Reading the edits to a minibinder for a WhiB family regulator

The target is a bacterial WhiB family transcriptional regulator.

Target sequence: MAKLEALGLDKPTNGWESHAVCAQTDPEVFFPKKGGSTRKSKNICLSCPVQKDCLANALIHNYEHGILGGKSAGERRALNRKAKDIIAKKTDGPI

Starting minibinder sequence: SREFERLLRKLRRFLKASRGMSPAEARRRFRELVGGEPLSPRVRRRLERLLDDYLEQVRENPASAGIHRIRTINEFASVIRQN

In silico complex, binder last:
Amino acid sequence: MAKLEALGLDKPTNGWESHAVCAQTDPEVFFPKKGGSTRKSKNICLSCPVQKDCLANALIHNYEHGILGGKSAGERRALNRKAKDIIAKKTDGPI
Amino acid sequence: SREFERLLRKLRRFLKASRGMSPAEARRRFRELVGGEPLSPRVRRRLERLLDDYLEQVRENPASAGIHRIRTINEFASVIRQN
């Protein structure tokens, strides 16, 4: 809740999963090997009508594996850190 | 760890392979797979329940299968990490 608000994301819409386009693709595309390209999976996610819902869901659940909502696990970890810092500034800032 | 990543990769590949299996076959083969790993009975049971949930979700919502696969893989990882 607070994490999504800090990042400017809405909660996932009920039933969003059935509108995702990734079911039509070889699932291995979303789990590239270390050092492998993420271009194909990110391009598929860019065309997905529920890309933002997928990203929000992955951030809420702290998923650490796979390309979700067009973001790698490392990119999602960075977003989680950013959100934590924003929330901390609202509650424990020097002001 | 290297062992964690190897097991998670096996489980991920199993979910892909299960697309061509009946639910009964998938459950049987999954039990064999996890039974061959150095896992506690509690961890094995949790993984099997996650597989059951996955198979049910995919049956009820085939269009959402991609999301359910990714979700289940992350749930497997969480269970294995807890030991």
């Amino acid at each position: 809740m607070a994490k999504l608000e800090a990042l400017g994301l809405d909660k996932p819409t009920n039933g969003w999963e059935s509108h995702a386009v990734c079911a039509q693709t070889d699932p291995e595309v979303f789990f590239p090997k270390k050092g492998g390209s993420t271009r194909k999976s990110k391009n598929i996610c860019l065309s997905c009508p529920v890309q933002k819902d997928c990203l929000a869901n992955a951030l809420i659940h702290n998923y650490e594996h796979g390309i979700l909502g067009g973001k790698s696990a490392g990119e999602r970890r960075a977003l989680n850190r950013k959100a934590k810092d924003i929330i901390a500034k609202k509650t424990d800032g020097p002001i | 760890s290297r062992e964690f990543e190897r097991l998670l990769r096996k489980l991920r590949r199993f979910l892909k392979a299960s697309r061509g299996m009946s639910p009964a076959e998938a459950r049987r083969r999954f039990r064999e797979l996890v039974g061959g790993e150095p896992l506690s009975p509690r961890v094995r049971r949790r993984l099997e329940r996650l597989l059951d949930d996955y198979l049910e979700q995919v049956r009820e919502n085939p269009a959402s299968a991609g999301i359910h696969r990714i979700r289940t893989i992350n749930e497997f990882a969480s269970v294995i990490r807890q030991n």

Every structure and outcome here comes from computer prediction, and none has been confirmed by experiment.

What happens if we make N74Q, in the binder's fourth helix? The mutant underperforms the starting design in silico. The asparagine lies against the target's Y63 and H65 and hydrogen bonds to the backbone of E64 and H65. Glutamine offers the same amide one carbon farther out and loses the bond to E64, while the binder's I67 and I70 lose contact with the target's C22 and F31, respectively. The extra length probably disturbs a close fit. The start remains our working design.

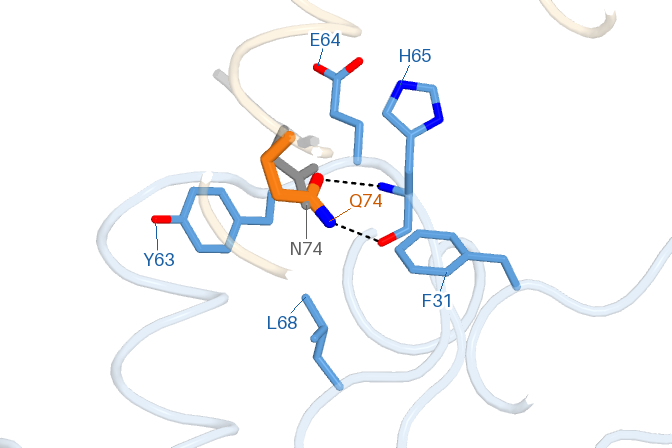
N74Q near the target's Y63, E64 and H65, with the old side chain in gray, the new one in orange and target residues in blue. Here and below, any dashes link polar atoms that lie close in one sampled model; only those that persist from model to model count as bonds in the text.

How about S78R, a turn farther along that helix? This edit is predicted to be advantageous. Serine makes no lasting contact with the target, whereas arginine reaches across to hydrogen bond with the backbone of H61 and N62 and rest against Y63. A long side chain tipped with hydrogen bond donors seems well suited to this loop, since backbone carbonyls can accept such bonds. S78R is carried forward into the working design.

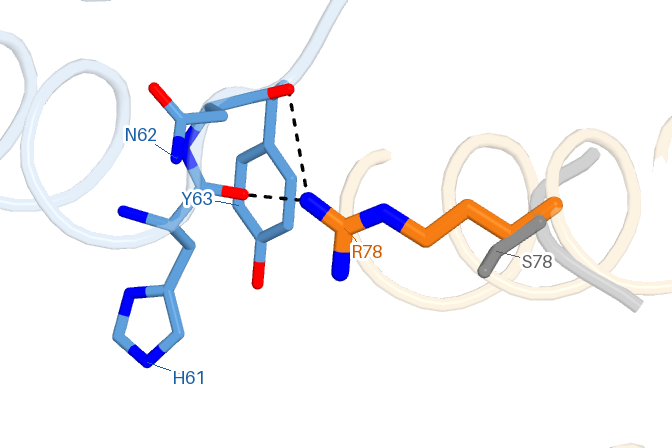
S78R beside the target's H61, N62 and Y63.

What would you expect of I67W, near the beginning of the same helix? In silico, it underperforms the working design by a wide margin. Isoleucine nestles among the target's W16, E17, A20 and C22. Tryptophan keeps all but A20, and the binder's I70 gains C22, but binder residues K16 and R69 come away from the target's P27, and R71 from Y63. The broad, rigid ring may be hard to seat without shifting its neighbors.

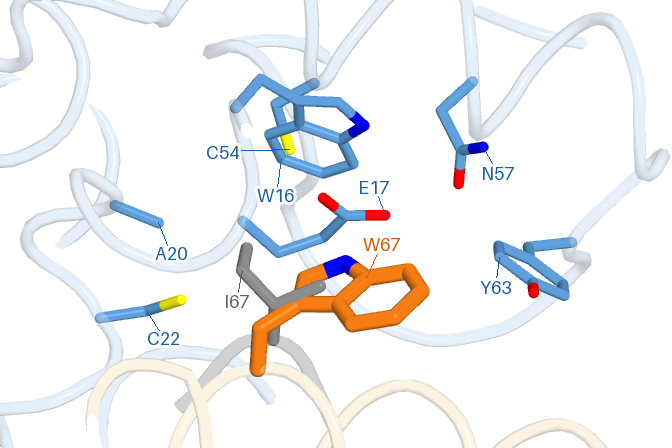
I67W among the target's W16, E17, A20 and C22.

How does N74Q fare with R78 in place? It is predicted to be severely damaging. Glutamine preserves the backbone bonds to the target's E64 and H65 this time, but no longer lies against H65, and neither does the binder's L8. Binder residues R69 and I70 also lose the target's P27 and F30, respectively. Despite some new contacts elsewhere, the longer amide appears to keep its bonds at the expense of the surrounding fit.

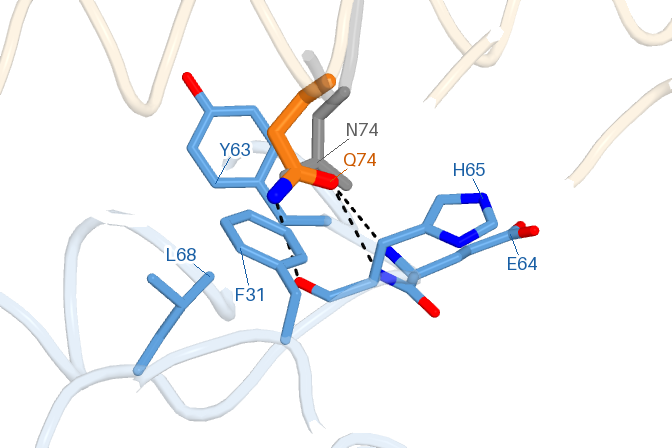
N74Q in the design carrying R78, with the target's Y63, E64 and H65.

And R69Y, also in the fourth helix? This mutant outperforms the working design in silico. Arginine touches the target's P27 and hydrogen bonds to the backbone of A23. Tyrosine gives up that bond, keeps P27, adds F31 and forms a hydrogen bond with E28. The binder's R71 also gains a bond to the target's Y63. A ring with a hydroxyl plausibly suits a patch where proline and phenylalanine sit beside an acid. The working design now carries both S78R and R69Y.

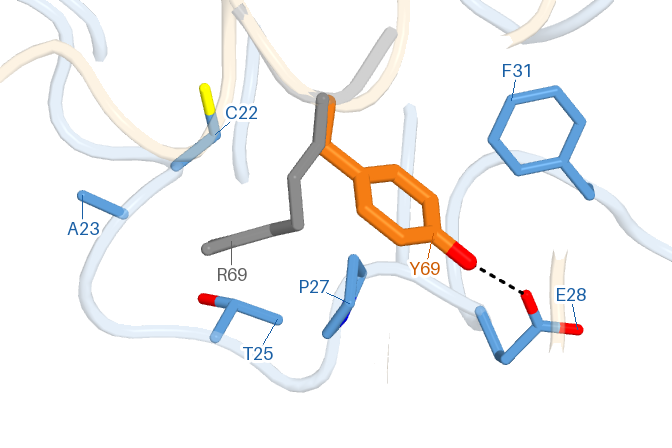
R69Y near the target's A23, P27, E28 and F31.

What does N74Q do on this new background? The prediction is that it is damaging here too. Glutamine reproduces the direct contacts of asparagine, and the binder's S64 gains a bond to the backbone of the target's S18. Yet the binder's I70 loses the target's F30 and F31, and R71 no longer rests against Y63. The cost apparently falls on the neighbors, which is why we judge an edit across the whole interface.

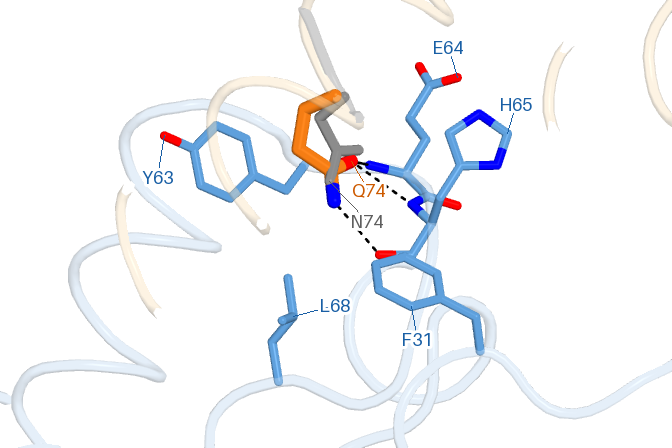
N74Q in the design carrying Y69 and R78, with the target's F31, Y63, E64 and H65.

Suppose we put valine there, with N74V? The mutant underperforms heavily in silico. Valine touches the target's F31, Y63 and H65, but its nonpolar side chain cannot hydrogen bond, and the bonds to the backbone of E64 and H65 disappear. The binder's E75 picks up Y63, while its K16 loses a salt bridge to the target's D26. Together with the glutamine mutants, this suggests that the site needs both the amide and the short reach of asparagine.

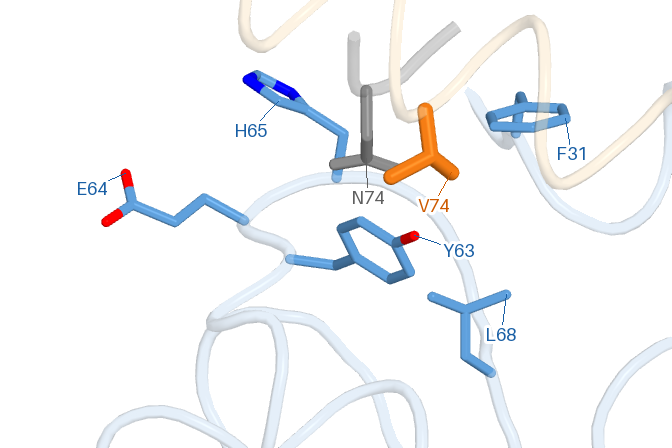
N74V beside the target's F31, Y63, E64 and H65.

What about R81E, a charge reversal near the binder's C terminus? It is predicted to be tolerated, faring about the same as the working design. Arginine forms a salt bridge with the target's E64 and a hydrogen bond with H65. Glutamate loses both and puts a negative charge near the negative E64. The contacts alone do not explain so little change, though a flexible helix end could soften the effect. We keep R81.

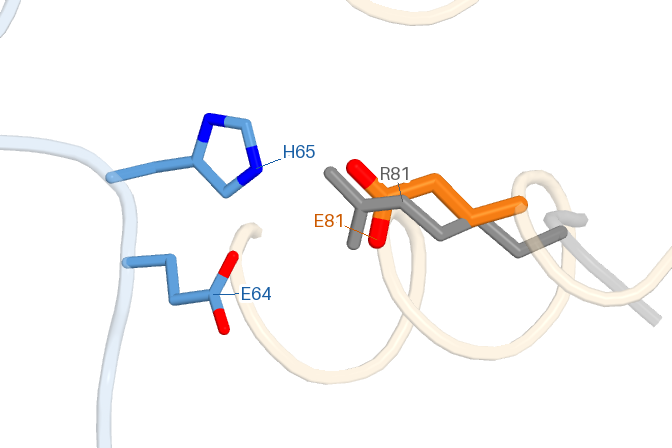
R81E next to the target's E64 and H65.

How does R12H, in the binder's first helix, turn out? It is predicted to be highly damaging. Arginine lies along the target's E28 and F31 and forms a salt bridge with E28. Histidine, shorter and usually uncharged, retains only F31. The nearby charges rearrange, with the binder's K16 leaving the target's D26 and the binder's R19 taking over that salt bridge. The swap seems not to make up for the lost pairing with E28.

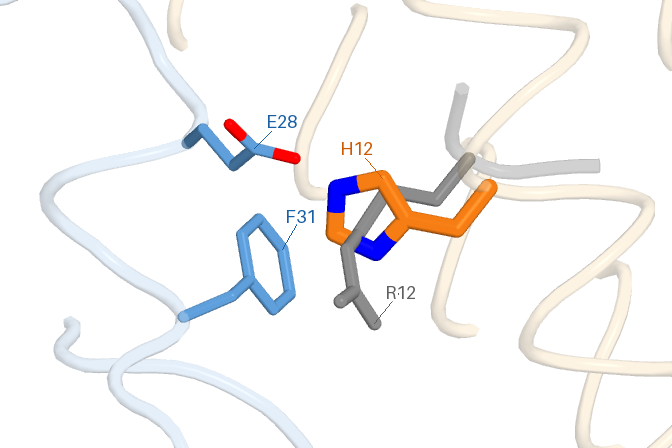
R12H beside the target's E28 and F31.

What if the binder receives I67A? In silico, this mutant falls far short of the working design. Of the target's W16, E17, A20 and C22, which surround the isoleucine, alanine reaches only E17. The binder's R71 also loses its hydrogen bond to the target's Y63, and R78 slips off that ring. A lone methyl group probably leaves this largely nonpolar site underfilled.

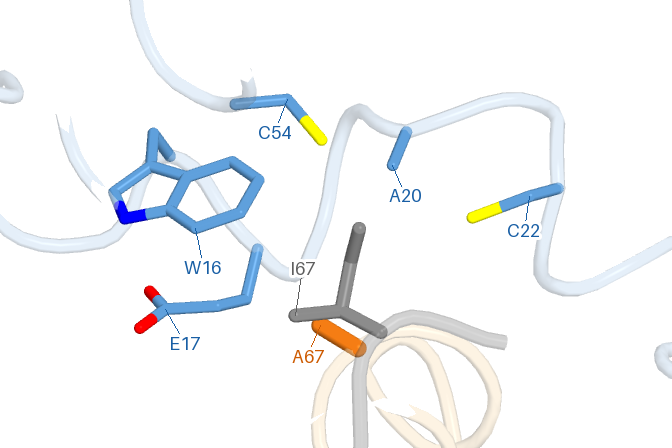
I67A among the target's W16, E17, A20 and C22.

What of S64N, in the binder loop leading into the fourth helix? The predicted damage is large. Serine touches the target's E17. Asparagine keeps that contact and adds S18, including a hydrogen bond to its backbone. Farther off, however, the binder's K16 loses the target's P27, and R78 loses its bond to the backbone of N62. The larger residue may tilt the binder, so that a local gain costs more elsewhere.

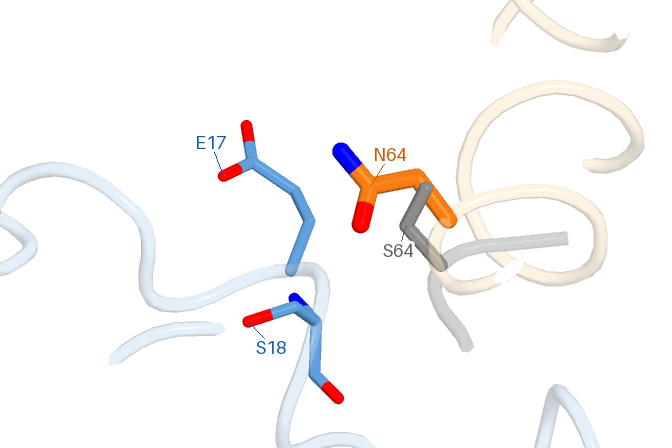
S64N next to the target's E17 and S18.

How does the binder respond to I67M? It underperforms badly in silico. Methionine keeps the target's W16 and E17 and extends to C54, but gives up A20 and C22, and the bond between the binder's R71 and the target's Y63 goes as well. With tryptophan, alanine and methionine all faring poorly and all losing A20, we can infer that nonpolar character is not enough and that the compact, branched shape of isoleucine matters.

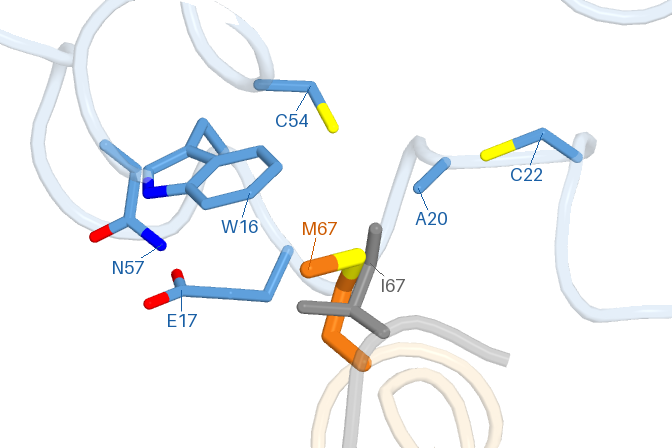
I67M among the target's W16, E17, A20, C22 and C54.

What does G66A, early in the fourth helix, bring? This edit is predicted to be damaging. Glycine only grazes the target's C22 and A23, and the added methyl group meets C22 and F30. The binder's R71 gains a bond to the target's N57, but binder residues K16, A63 and I67 lose the target's P27, S18 and A20, respectively. Alanine usually favors helices, yet here the absence of a side chain may let the helix sit closer.

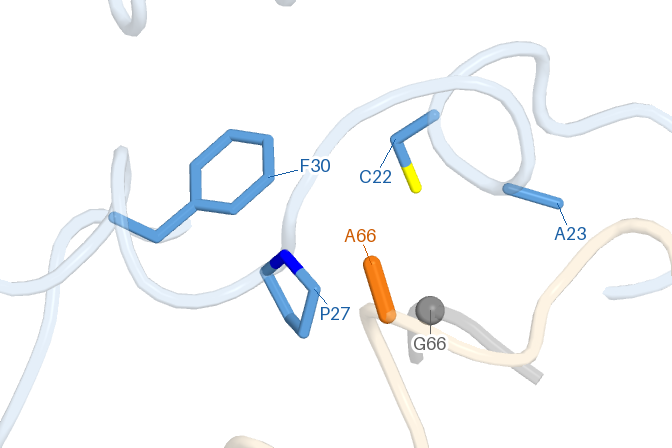
G66A near the target's C22, A23 and F30.

Where does R12T leave us? The mutant underperforms the working design in silico. Threonine makes no consistent contact with the target, so the hold that arginine had on E28 and F31 is gone. The binder's K16 steps in with a salt bridge to E28, but Y69 loses its hydrogen bond to that same target residue. Threonine is probably too short to span the gap, and the lysine seems only a partial substitute.

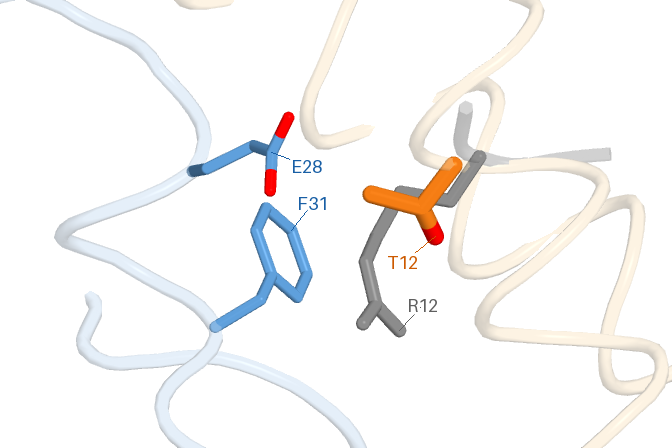
R12T with the target's E28 and F31.

And if the binder's loop takes S64H? That is predicted to be very damaging. Histidine adds the target's S18 to the E17 contact that serine makes, but the binder's neighboring A63 loses S18. Binder residues K16 and R71 also lose the P27 contact and the Y63 hydrogen bond, respectively. As with asparagine, a bigger side chain gains locally while distant contacts weaken, which suggests that this position should stay small.

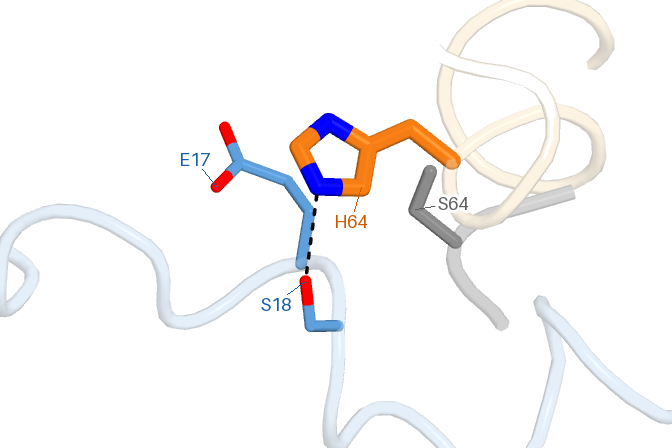
S64H next to the target's E17 and S18.

What would you predict for R12K, which keeps the positive charge? It underperforms in silico. Lysine still touches the target's F31 but loses E28, salt bridge included, and the binder's L8 comes away from the target's H65. Every replacement at position 12 gives up its own pairing with E28, so the reach and broad, charged tip of arginine probably count. The contacts leave unclear why histidine costs the most.

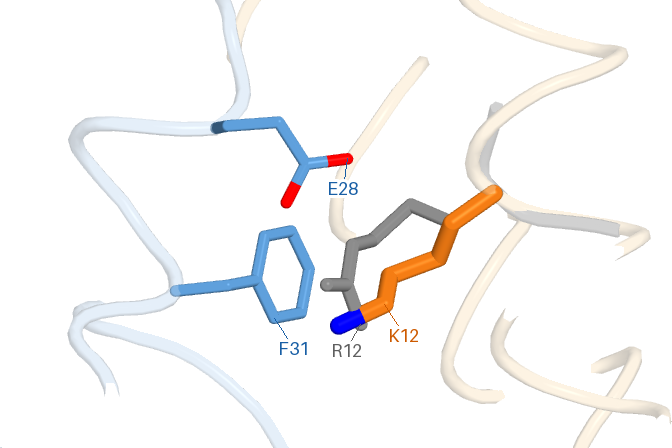
R12K beside the target's E28 and F31.

How about K16M, a turn along the first helix? The model predicts it to be strongly damaging. Lysine forms a salt bridge with the target's D26 and lies against P27. Methionine, similar in length but uncharged, keeps P27 and adds E28 while losing the bridge. The binder's S64 gains bonds to the target's backbone, but R71 and R78 lose theirs to Y63 and N62, respectively. This acidic stretch appears to want a positive partner.

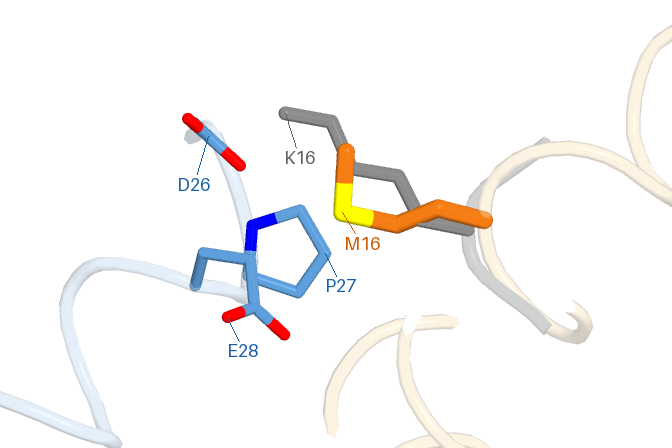
K16M near the target's D26, P27 and E28.

What happens with L8M, earlier in that helix? It is predicted to be tolerated, with essentially no change in standing. Leucine touches the target's H65, whereas methionine finds no regular partner. The binder's R78 also leaves the target's Y63, and R81 loses its bond to H65. These contacts may contribute little individually. With nothing gained, the working design keeps L8.

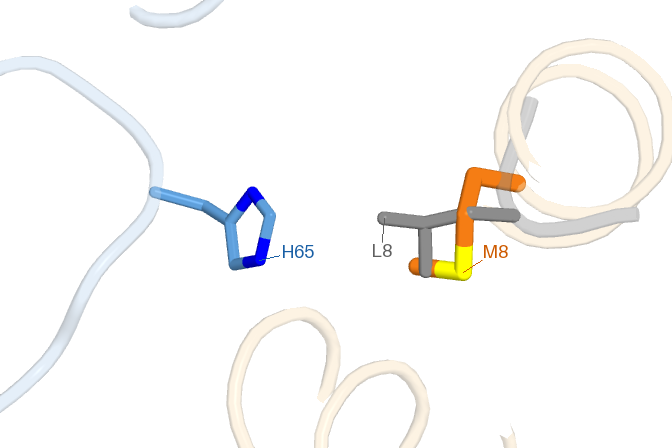
L8M beside the target's H65.

The best design overall is therefore the start with S78R and R69Y. It far outperforms the starting design in silico, and its interface is predicted with confidence.

Final sequence: SREFERLLRKLRRFLKASRGMSPAEARRRFRELVGGEPLSPRVRRRLERLLDDYLEQVRENPASAGIHYIRTINEFARVIRQN

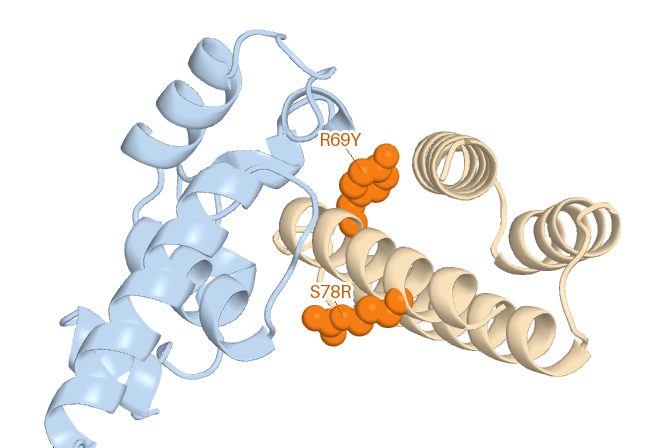
The whole final complex, with the target in pale blue, the binder in pale orange and the side chains that differ from the start as orange spheres.

So what does this target want from a binder? The predictions favor a closely fitted fourth helix, with isoleucine at 67 against the target's W16, E17, A20 and C22, and asparagine at 74 bonding to the backbone of E64 and H65. They favor tyrosine at 69 for the target's P27, E28 and F31, and arginine at 78 to reach the backbone of H61 and N62. From the first helix, they favor arginine at 12 and lysine at 16, paired with the target's acidic E28 and D26. Binder residues I70, R71 and I73 also line the modelled interface, though no edit tests them directly, while positions 8 and 81 each tolerate the one change tried.

The predictions argue against adding bulk at the binder's S64 or G66, reshaping I67, lengthening N74 or removing its amide, and giving up the first helix's salt bridges. Both computed gains come from side chains that reach more of the target while the surrounding fit holds.